# A nanobody on the surface of AfaD

The nanobody covers a patch of beta strands and adjoining loops on the AfaD invasin protein from Enterobacterales. This surface includes a phenylalanine ring, several polar and charged side chains, and the aspartate that ends the sequence.

Target sequence: MNNATAGARRWLFVLTGLLLTAAGAAQAGPVLQLTATPGLQAGQVRDGTLLMRGRVSSNDPHGGFRLWCATHAPGDSSVRCVLTGQRHAGNTLRVRLSGEGWQPGPPPEGGMMTFNAERSVAFRIEADGDQQAAADTWAMALSAATTD

Starting nanobody: EVQLVESGGRLVRTGGSLRLSCAASGYTFGTYIMGWFRQAPGKEREVVAAISRSGRYTWYADSVKGRFTISRDNAKNTVYLQMNSLKPEDTAVYYCARRRRLGSNPGSPADYDYWGQGTQVTVSS

Modelled complex:
Amino acid sequence: MNNATAGARRWLFVLTGLLLTAAGAAQAGPVLQLTATPGLQAGQVRDGTLLMRGRVSSNDPHGGFRLWCATHAPGDSSVRCVLTGQRHAGNTLRVRLSGEGWQPGPPPEGGMMTFNAERSVAFRIEADGDQQAAADTWAMALSAATTD
Amino acid sequence: EVQLVESGGRLVRTGGSLRLSCAASGYTFGTYIMGWFRQAPGKEREVVAAISRSGRYTWYADSVKGRFTISRDNAKNTVYLQMNSLKPEDTAVYYCARRRRLGSNPGSPADYDYWGQGTQVTVSS
Repeated sequence: MNNATAGARRWLFVLTGLLLTAAGAAQAGPVLQLTATPGLQAGQVRDGTLLMRGRVSSNDPHGGFRLWCATHAPGDSSVRCVLTGQRHAGNTLRVRLSGEGWQPGPPPEGGMMTFNAERSVAFRIEADGDQQAAADTWAMALSAATTD
Repeated sequence: EVQLVESGGRLVRTGGSLRLSCAASGYTFGTYIMGWFRQAPGKEREVVAAISRSGRYTWYADSVKGRFTISRDNAKNTVYLQMNSLKPEDTAVYYCARRRRLGSNPGSPADYDYWGQGTQVTVSS
């Protein structure tokens, strides 16, 4: 059963301030659906602020799911990603993947994984630490796979 | 009939190591997620670890993470629990269990439909 490399690739924009965009990518493997938190503003962002709610789904038999940042360095066990602003590359936004029932995923991808075998499973994308978020368009490369 | 038979439990000293085995029969072993649970006297049965069908993915309770390793050999129909850095708190009867195909919570005993008889692990000071 091949379940490790069939990640869905999605480009997600976490917008702060007045610019709000979302982009879907062509899907291979599990389906990712993300919804930005309404009313996000540029400026001071507190640790744990909910930036997006997500769901990962598959109708194929599976034991659970894995999620990871597609641009994250190999070998890290971290669920943390640093996003670079689309309009100004000097702008950064630190985010992390989280959710009840999720745990650190194995190398080399790291990220997080769940043994929840339901067809559709929720997760969160949160601010990783207190920080200043510039008004910008943010891209996140997120990958997913089912586990056996 | 489905049978799960644990072995390898014994008395060990604090800081010691022990490997448990669970021999499975009566079903297609490689198509089921398996788990290890434990039950100390007067306490609820609690999850220790779970392992995916191929053995590629593992899940651990926080209390054992970094000390215990679950593995499986599908050719031998056997799931293992390697226990290192044992503590008195690890004293319990350890059970092997087969997970149902549609479970949301690998830590819930309700996710598992067949259980072994258990093997006693005792960790002394």

Each effect reflects how a model rates a predicted interface, so structures and outcomes alike are computed, not measured. Every variant is made from and compared with the template, the best design so far.

## Around target D148 and F115

What does S52H/R99L/P106R do to the starting nanobody?

The calculation strongly disfavors it. In the template, binder S52 hydrogen-bonds to target D148, while binder R99 bonds to the backbone of target F115 and binder P106 rests against that residue. The variant cannot be placed reliably, so its contacts are unknown, and no single substitution can be blamed.

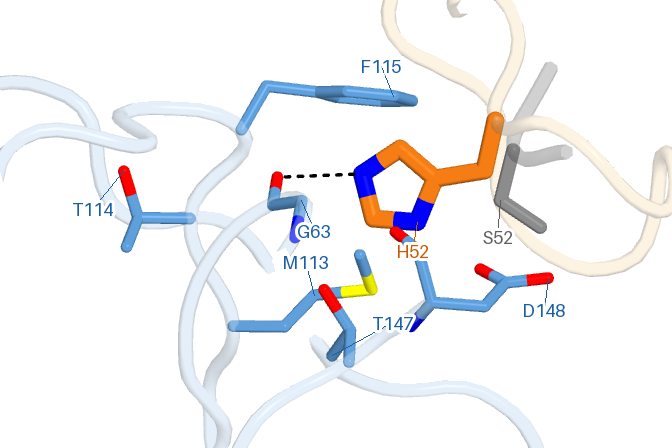
S52H, with the old side chain gray, the new one orange, and target G63, M113, T114, F115, T147 and D148 blue. The close-ups each come from a single predicted structure, whose polar contacts are dashed; the text follows the consensus of the predictions, so the two can differ.

How does S52R fare alone?

It is predicted to bind far worse. Serine's hydroxyl bonds to target D148, and although arginine could in principle pair with aspartate, no dependable complex emerges. Its broad, flat tip may fit poorly here: opposite charges help only when the geometry allows.

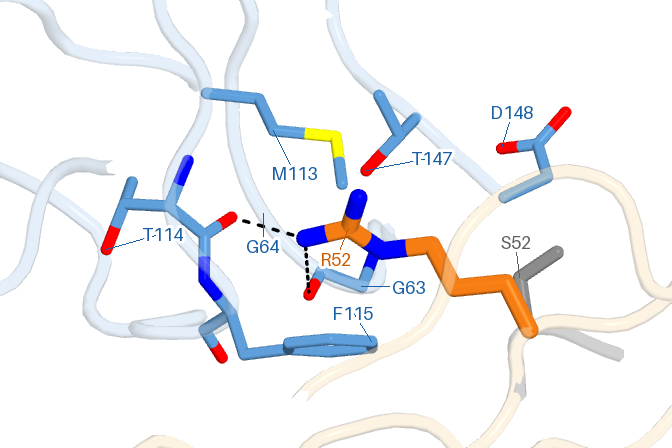
S52R among target G63, G64, M113, T114, F115, T147 and D148.

What follows from W59L, also in CDR2?

This variant is predicted to bind better and becomes the template. Tryptophan lies against target Q103 and F115 and hydrogen-bonds to the former. Leucine keeps only the F115 contact, and binder A50 loses its own contact with that residue. These losses do not explain the gain, but they suggest that tryptophan's hydrogen bond is dispensable.

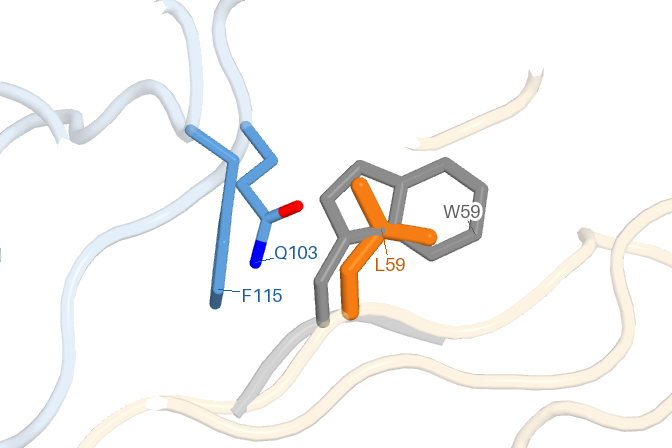
W59L beside target Q103 and F115.

## The target loop at A117

What happens when G103F puts a ring into CDR3?

Predicted binding gets worse. Binder G103 makes a backbone-to-backbone hydrogen bond with target A117, whereas phenylalanine lies against target N59, H62, E118 and R119. Binder S104 takes over the A117 bond and leaves E118, and binder I33 and L102 gain contacts with target G63 and P61, respectively. Glycine may allow a loop shape that is worth more than the added packing.

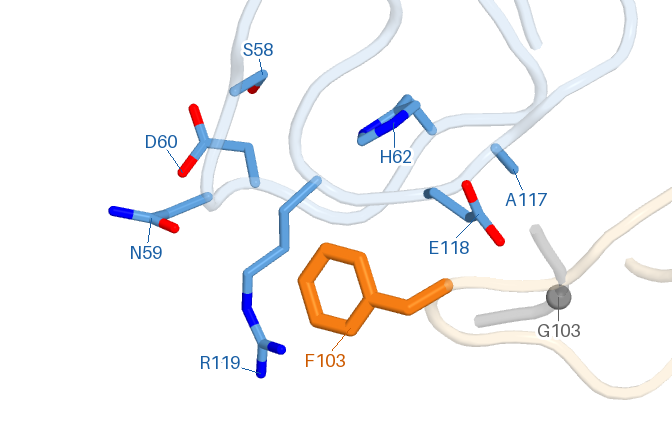
G103F, with the old binder laid onto the new pose, near target N59, H62, A117, E118 and R119.

## CDR2 and its neighbors across the target strands

How does the calculation treat S54G/R56W/T58Y?

It disfavors the variant by a wide margin. Binder positions 54 and 58 keep their backbone bonds to target D148 and Q103, but glycine lacks serine's additional bond to D148. Replacing binder R56 removes both a like-charge approach to target R66 and a salt bridge with target E109, and the tryptophan only grazes D148. The lost polar contacts may matter, though the substitutions cannot be separated here.

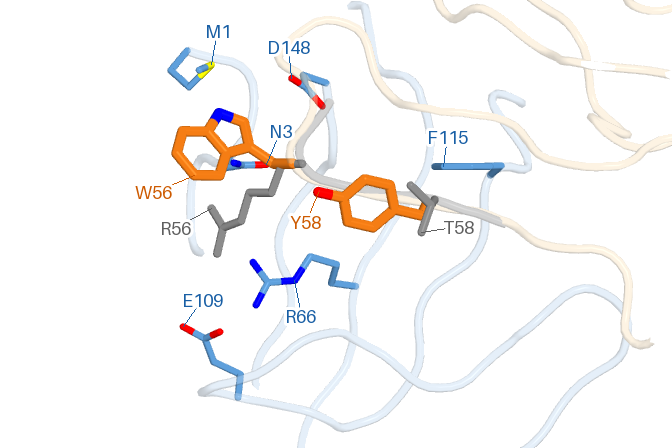
T58Y and R56W with target M1, N3, R66, E109, F115 and D148.

What is the effect of S52Y/S54R/R99H?

Much worse binding is predicted. The template's two serines hydrogen-bond to target D148, and binder R99 to the backbone of target F115. Changing both attachment points together may be too disruptive, but the modelled complex is too uncertain to show how.

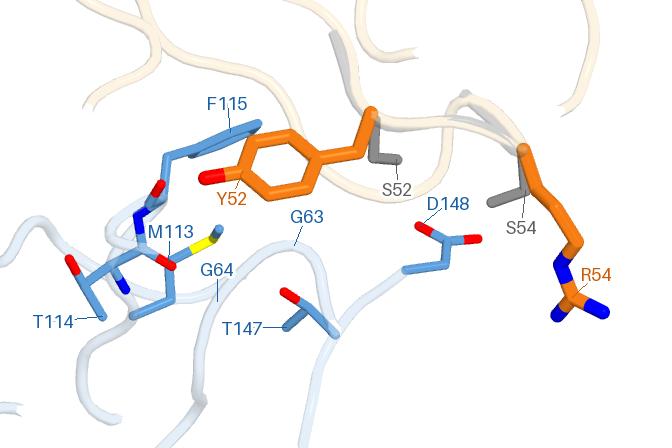
S52Y and S54R, laid onto the earlier design's pose, near target G63, T114, F115, T147 and D148.

Where does S52K/S54R/L59Y lead?

The calculation favors it, and all three substitutions enter the template. Binder K52 gives up serine's bond to target D148 but hydrogen-bonds to target T147 and the backbones of G63 and T114, while lying along F115, T147 and D148. Binder R54 keeps the backbone bond to D148 and replaces serine's other bond with packing. Binder Y59 meets target F115 as leucine does. Elsewhere, binder R99 now leans on F115, and binder R56 is no longer close to target R66.

Lysine's slender chain and compact amino tip may reach oxygens that arginine cannot approach as well from position 52. That is an inference, and the credit belongs to the combination.

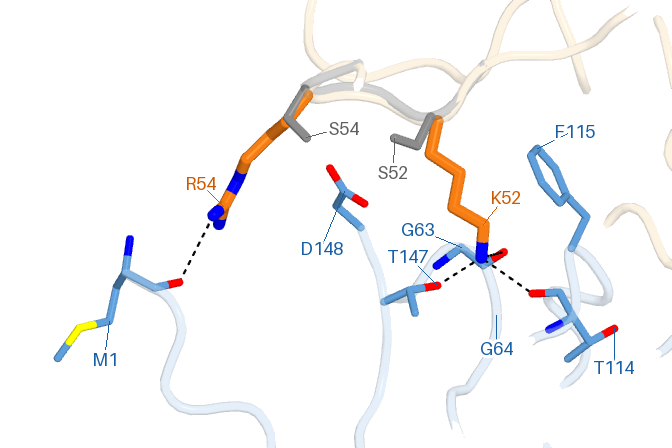
S52K and S54R with target M1, G63, G64, T114, F115, T147 and D148.

How does I51W/R54G/R101H compare with this template?

It is heavily disfavored, with no trustworthy placement on the target. In the template, binder I51 only brushes target F115, and binder R101 is similarly marginal at target H62 and A117, while binder R54 holds target D148. Tryptophan might crowd the nanobody itself, or glycine might loosen CDR2, but neither idea is tested alone.

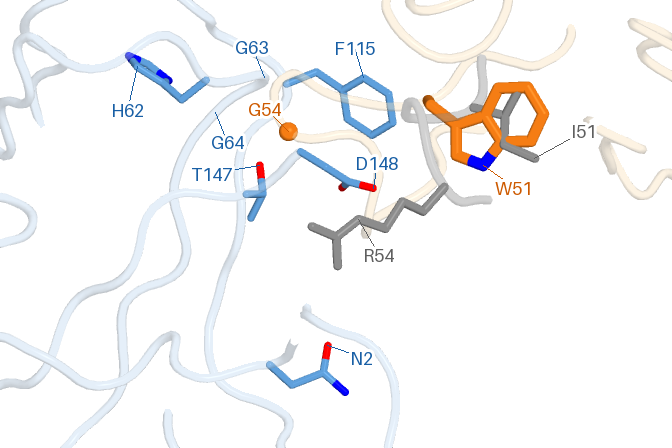
R54G and I51W, laid onto the earlier design's pose, near target H62, G63, F115, T147 and D148.

What about A50I/R53N/R54N?

This variant is predicted to bind far worse. In the template, binder A50 touches target F115, and binder R53 and R54 both pack against and hydrogen-bond with target D148. The new contacts cannot be read reliably. Crowding beside the ring and loss of positive charge near the aspartate are both plausible causes.

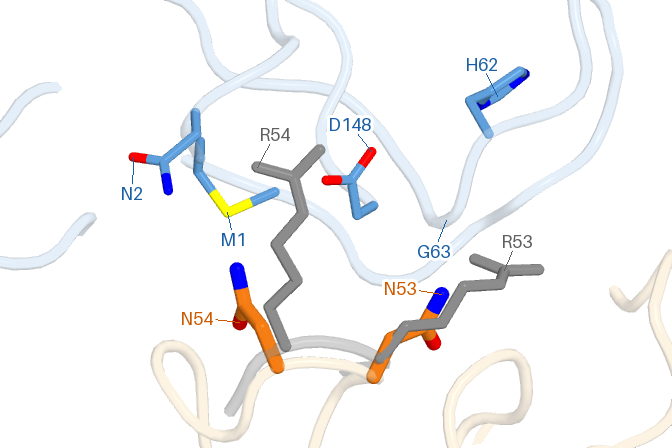
R53N and R54N with target M1, N2, H62, G63 and D148.

What comes of R53H/T58W/G103Q?

The calculation disfavors it sharply. Each replaced residue makes a hydrogen bond involving backbone atoms: binder R53 with target D148, binder T58 with target Q103, and binder G103 with target A117. Such bonds depend on loop shape, which the new side chains may disturb, although the prediction settles on no clear arrangement.

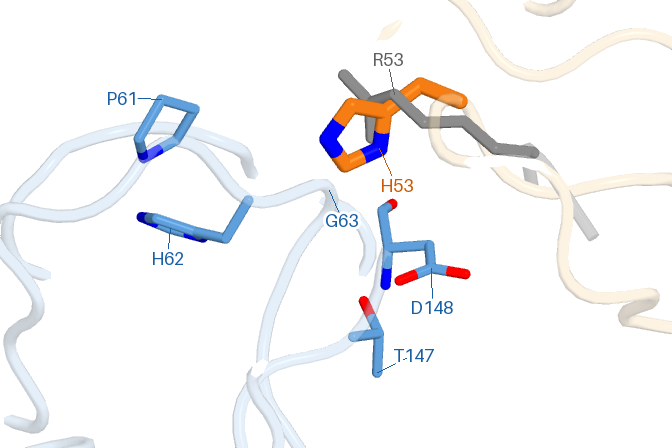
R53H near target P61, H62, G63, T147 and D148.

How does R56N/Y59F/G103M turn out?

Its predicted binding is much worse. In the template, binder R56 hardly reaches target P106, binder Y59 rests on target F115, and binder G103 bonds to target A117. Losing glycine may contribute, as G103F suggests, but the variant's position is uncertain and the other substitutions could matter just as much.

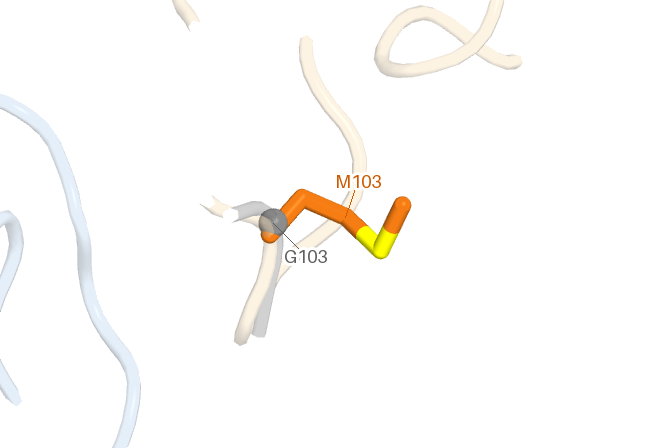
G103M, with no target residue close enough to be drawn.

## CDR3 beside target A117 and E118

What does trimming a side chain with R101A do?

Predicted binding is essentially unchanged, and the template keeps arginine. Both residues merely skim target H62 and A117, so the long charged side chain appears to add little.

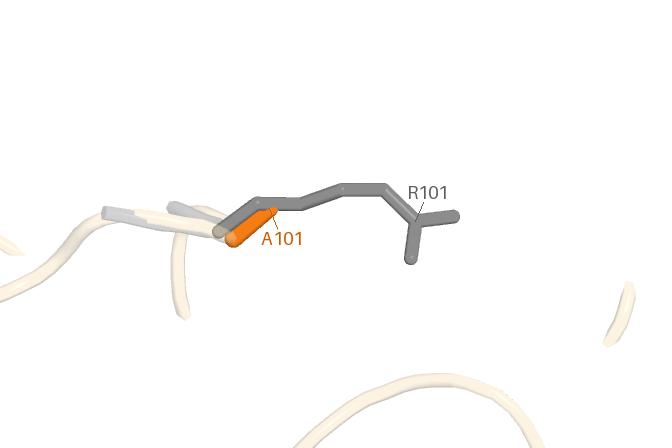
R101A, with no target residue near enough to appear.

And what does S104L do?

It is disfavored by the calculation. Serine and leucine both sit against target E118, so the contacts alone do not explain the difference. A small polar group may suit this acidic neighbor better than a hydrocarbon branch.

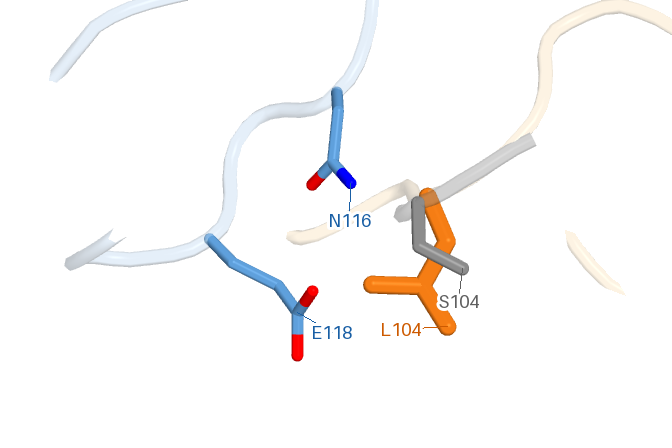
S104L beside target N116 and E118.

## Target F115 and the surrounding rim

What results from K52S/R99E/P106R?

The variant is predicted to bind far worse and yields no reliable complex. All three original binder residues contact target F115. Serine is probably too short for lysine's bonds to target G63, T114 and T147, glutamate cannot donate a side-chain hydrogen bond as arginine can, and replacing proline frees the backbone. Their separate costs are unknown.

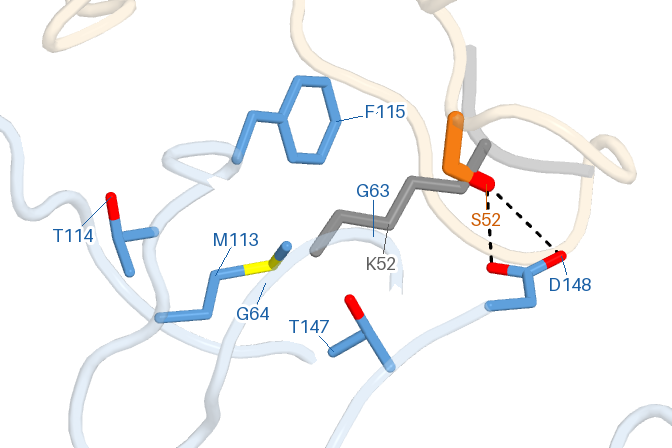
K52S among target G63, G64, M113, T114, F115, T147 and D148.

How does R56W behave by itself?

The calculation strongly disfavors it. Arginine and tryptophan each make only glancing contact with target P106, which leaves the large effect unexplained. The result does suggest that R56W may also contribute to the outcome of S54G/R56W/T58Y, although the template there is different.

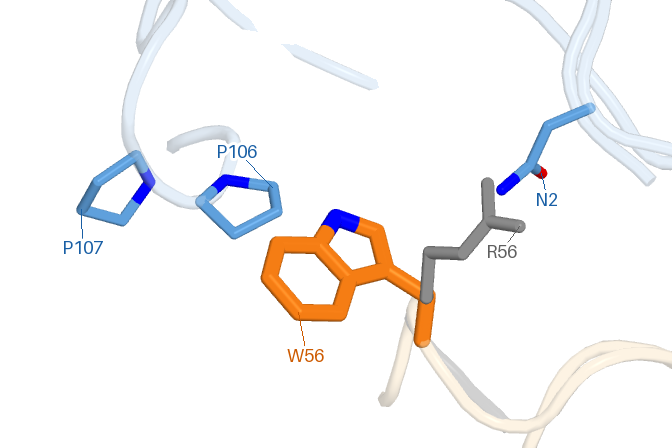
R56W near target N2, P106 and P107.

## The whole interface

The best design carries S52K/S54R/W59Y relative to the starting nanobody and is predicted to bind better than it, with a confidently modelled interface.

Final nanobody: EVQLVESGGRLVRTGGSLRLSCAASGYTFGTYIMGWFRQAPGKEREVVAAIKRRGRYTYYADSVKGRFTISRDNAKNTVYLQMNSLKPEDTAVYYCARRRRLGSNPGSPADYDYWGQGTQVTVSS

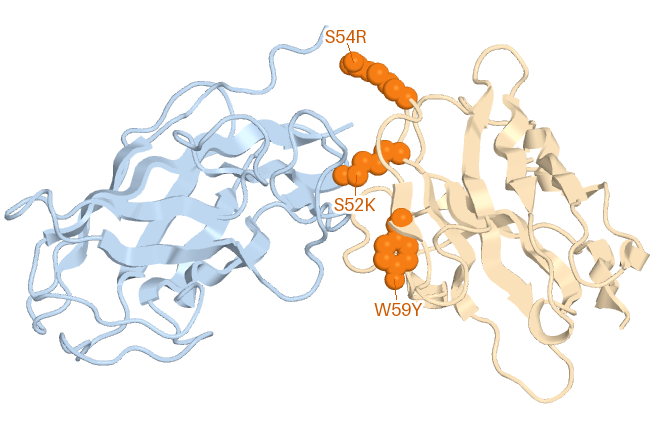
The final complex, with the target pale blue, the binder pale orange, and the side chains of S52K/S54R/W59Y as orange spheres.

The predictions favor a binder that surrounds target F115 with nonpolar surface, here from binder I33, A50, Y59 and P106 and the long side chains of K52 and R99. At binder position 59, leucine is favored over tryptophan, and tyrosine is favored in combination with K52 and R54. That lysine supplies hydrogen bonds to target G63, T114 and T147, while binder R53 and R54 engage the acidic target D148.

Around this center, the favored design keeps aromatic Y57 against target R66, P106, M113 and T147, along with backbone bonds from binder T58 and G103 to target Q103 and A117. Single substitutions in the binder support flexible glycine at 103, small polar serine at 104 and arginine at 56, whereas position 101 tolerates alanine. The predictions argue against S52R, R56W, G103F and S104L, and against assuming that a residue with little contact is free to change.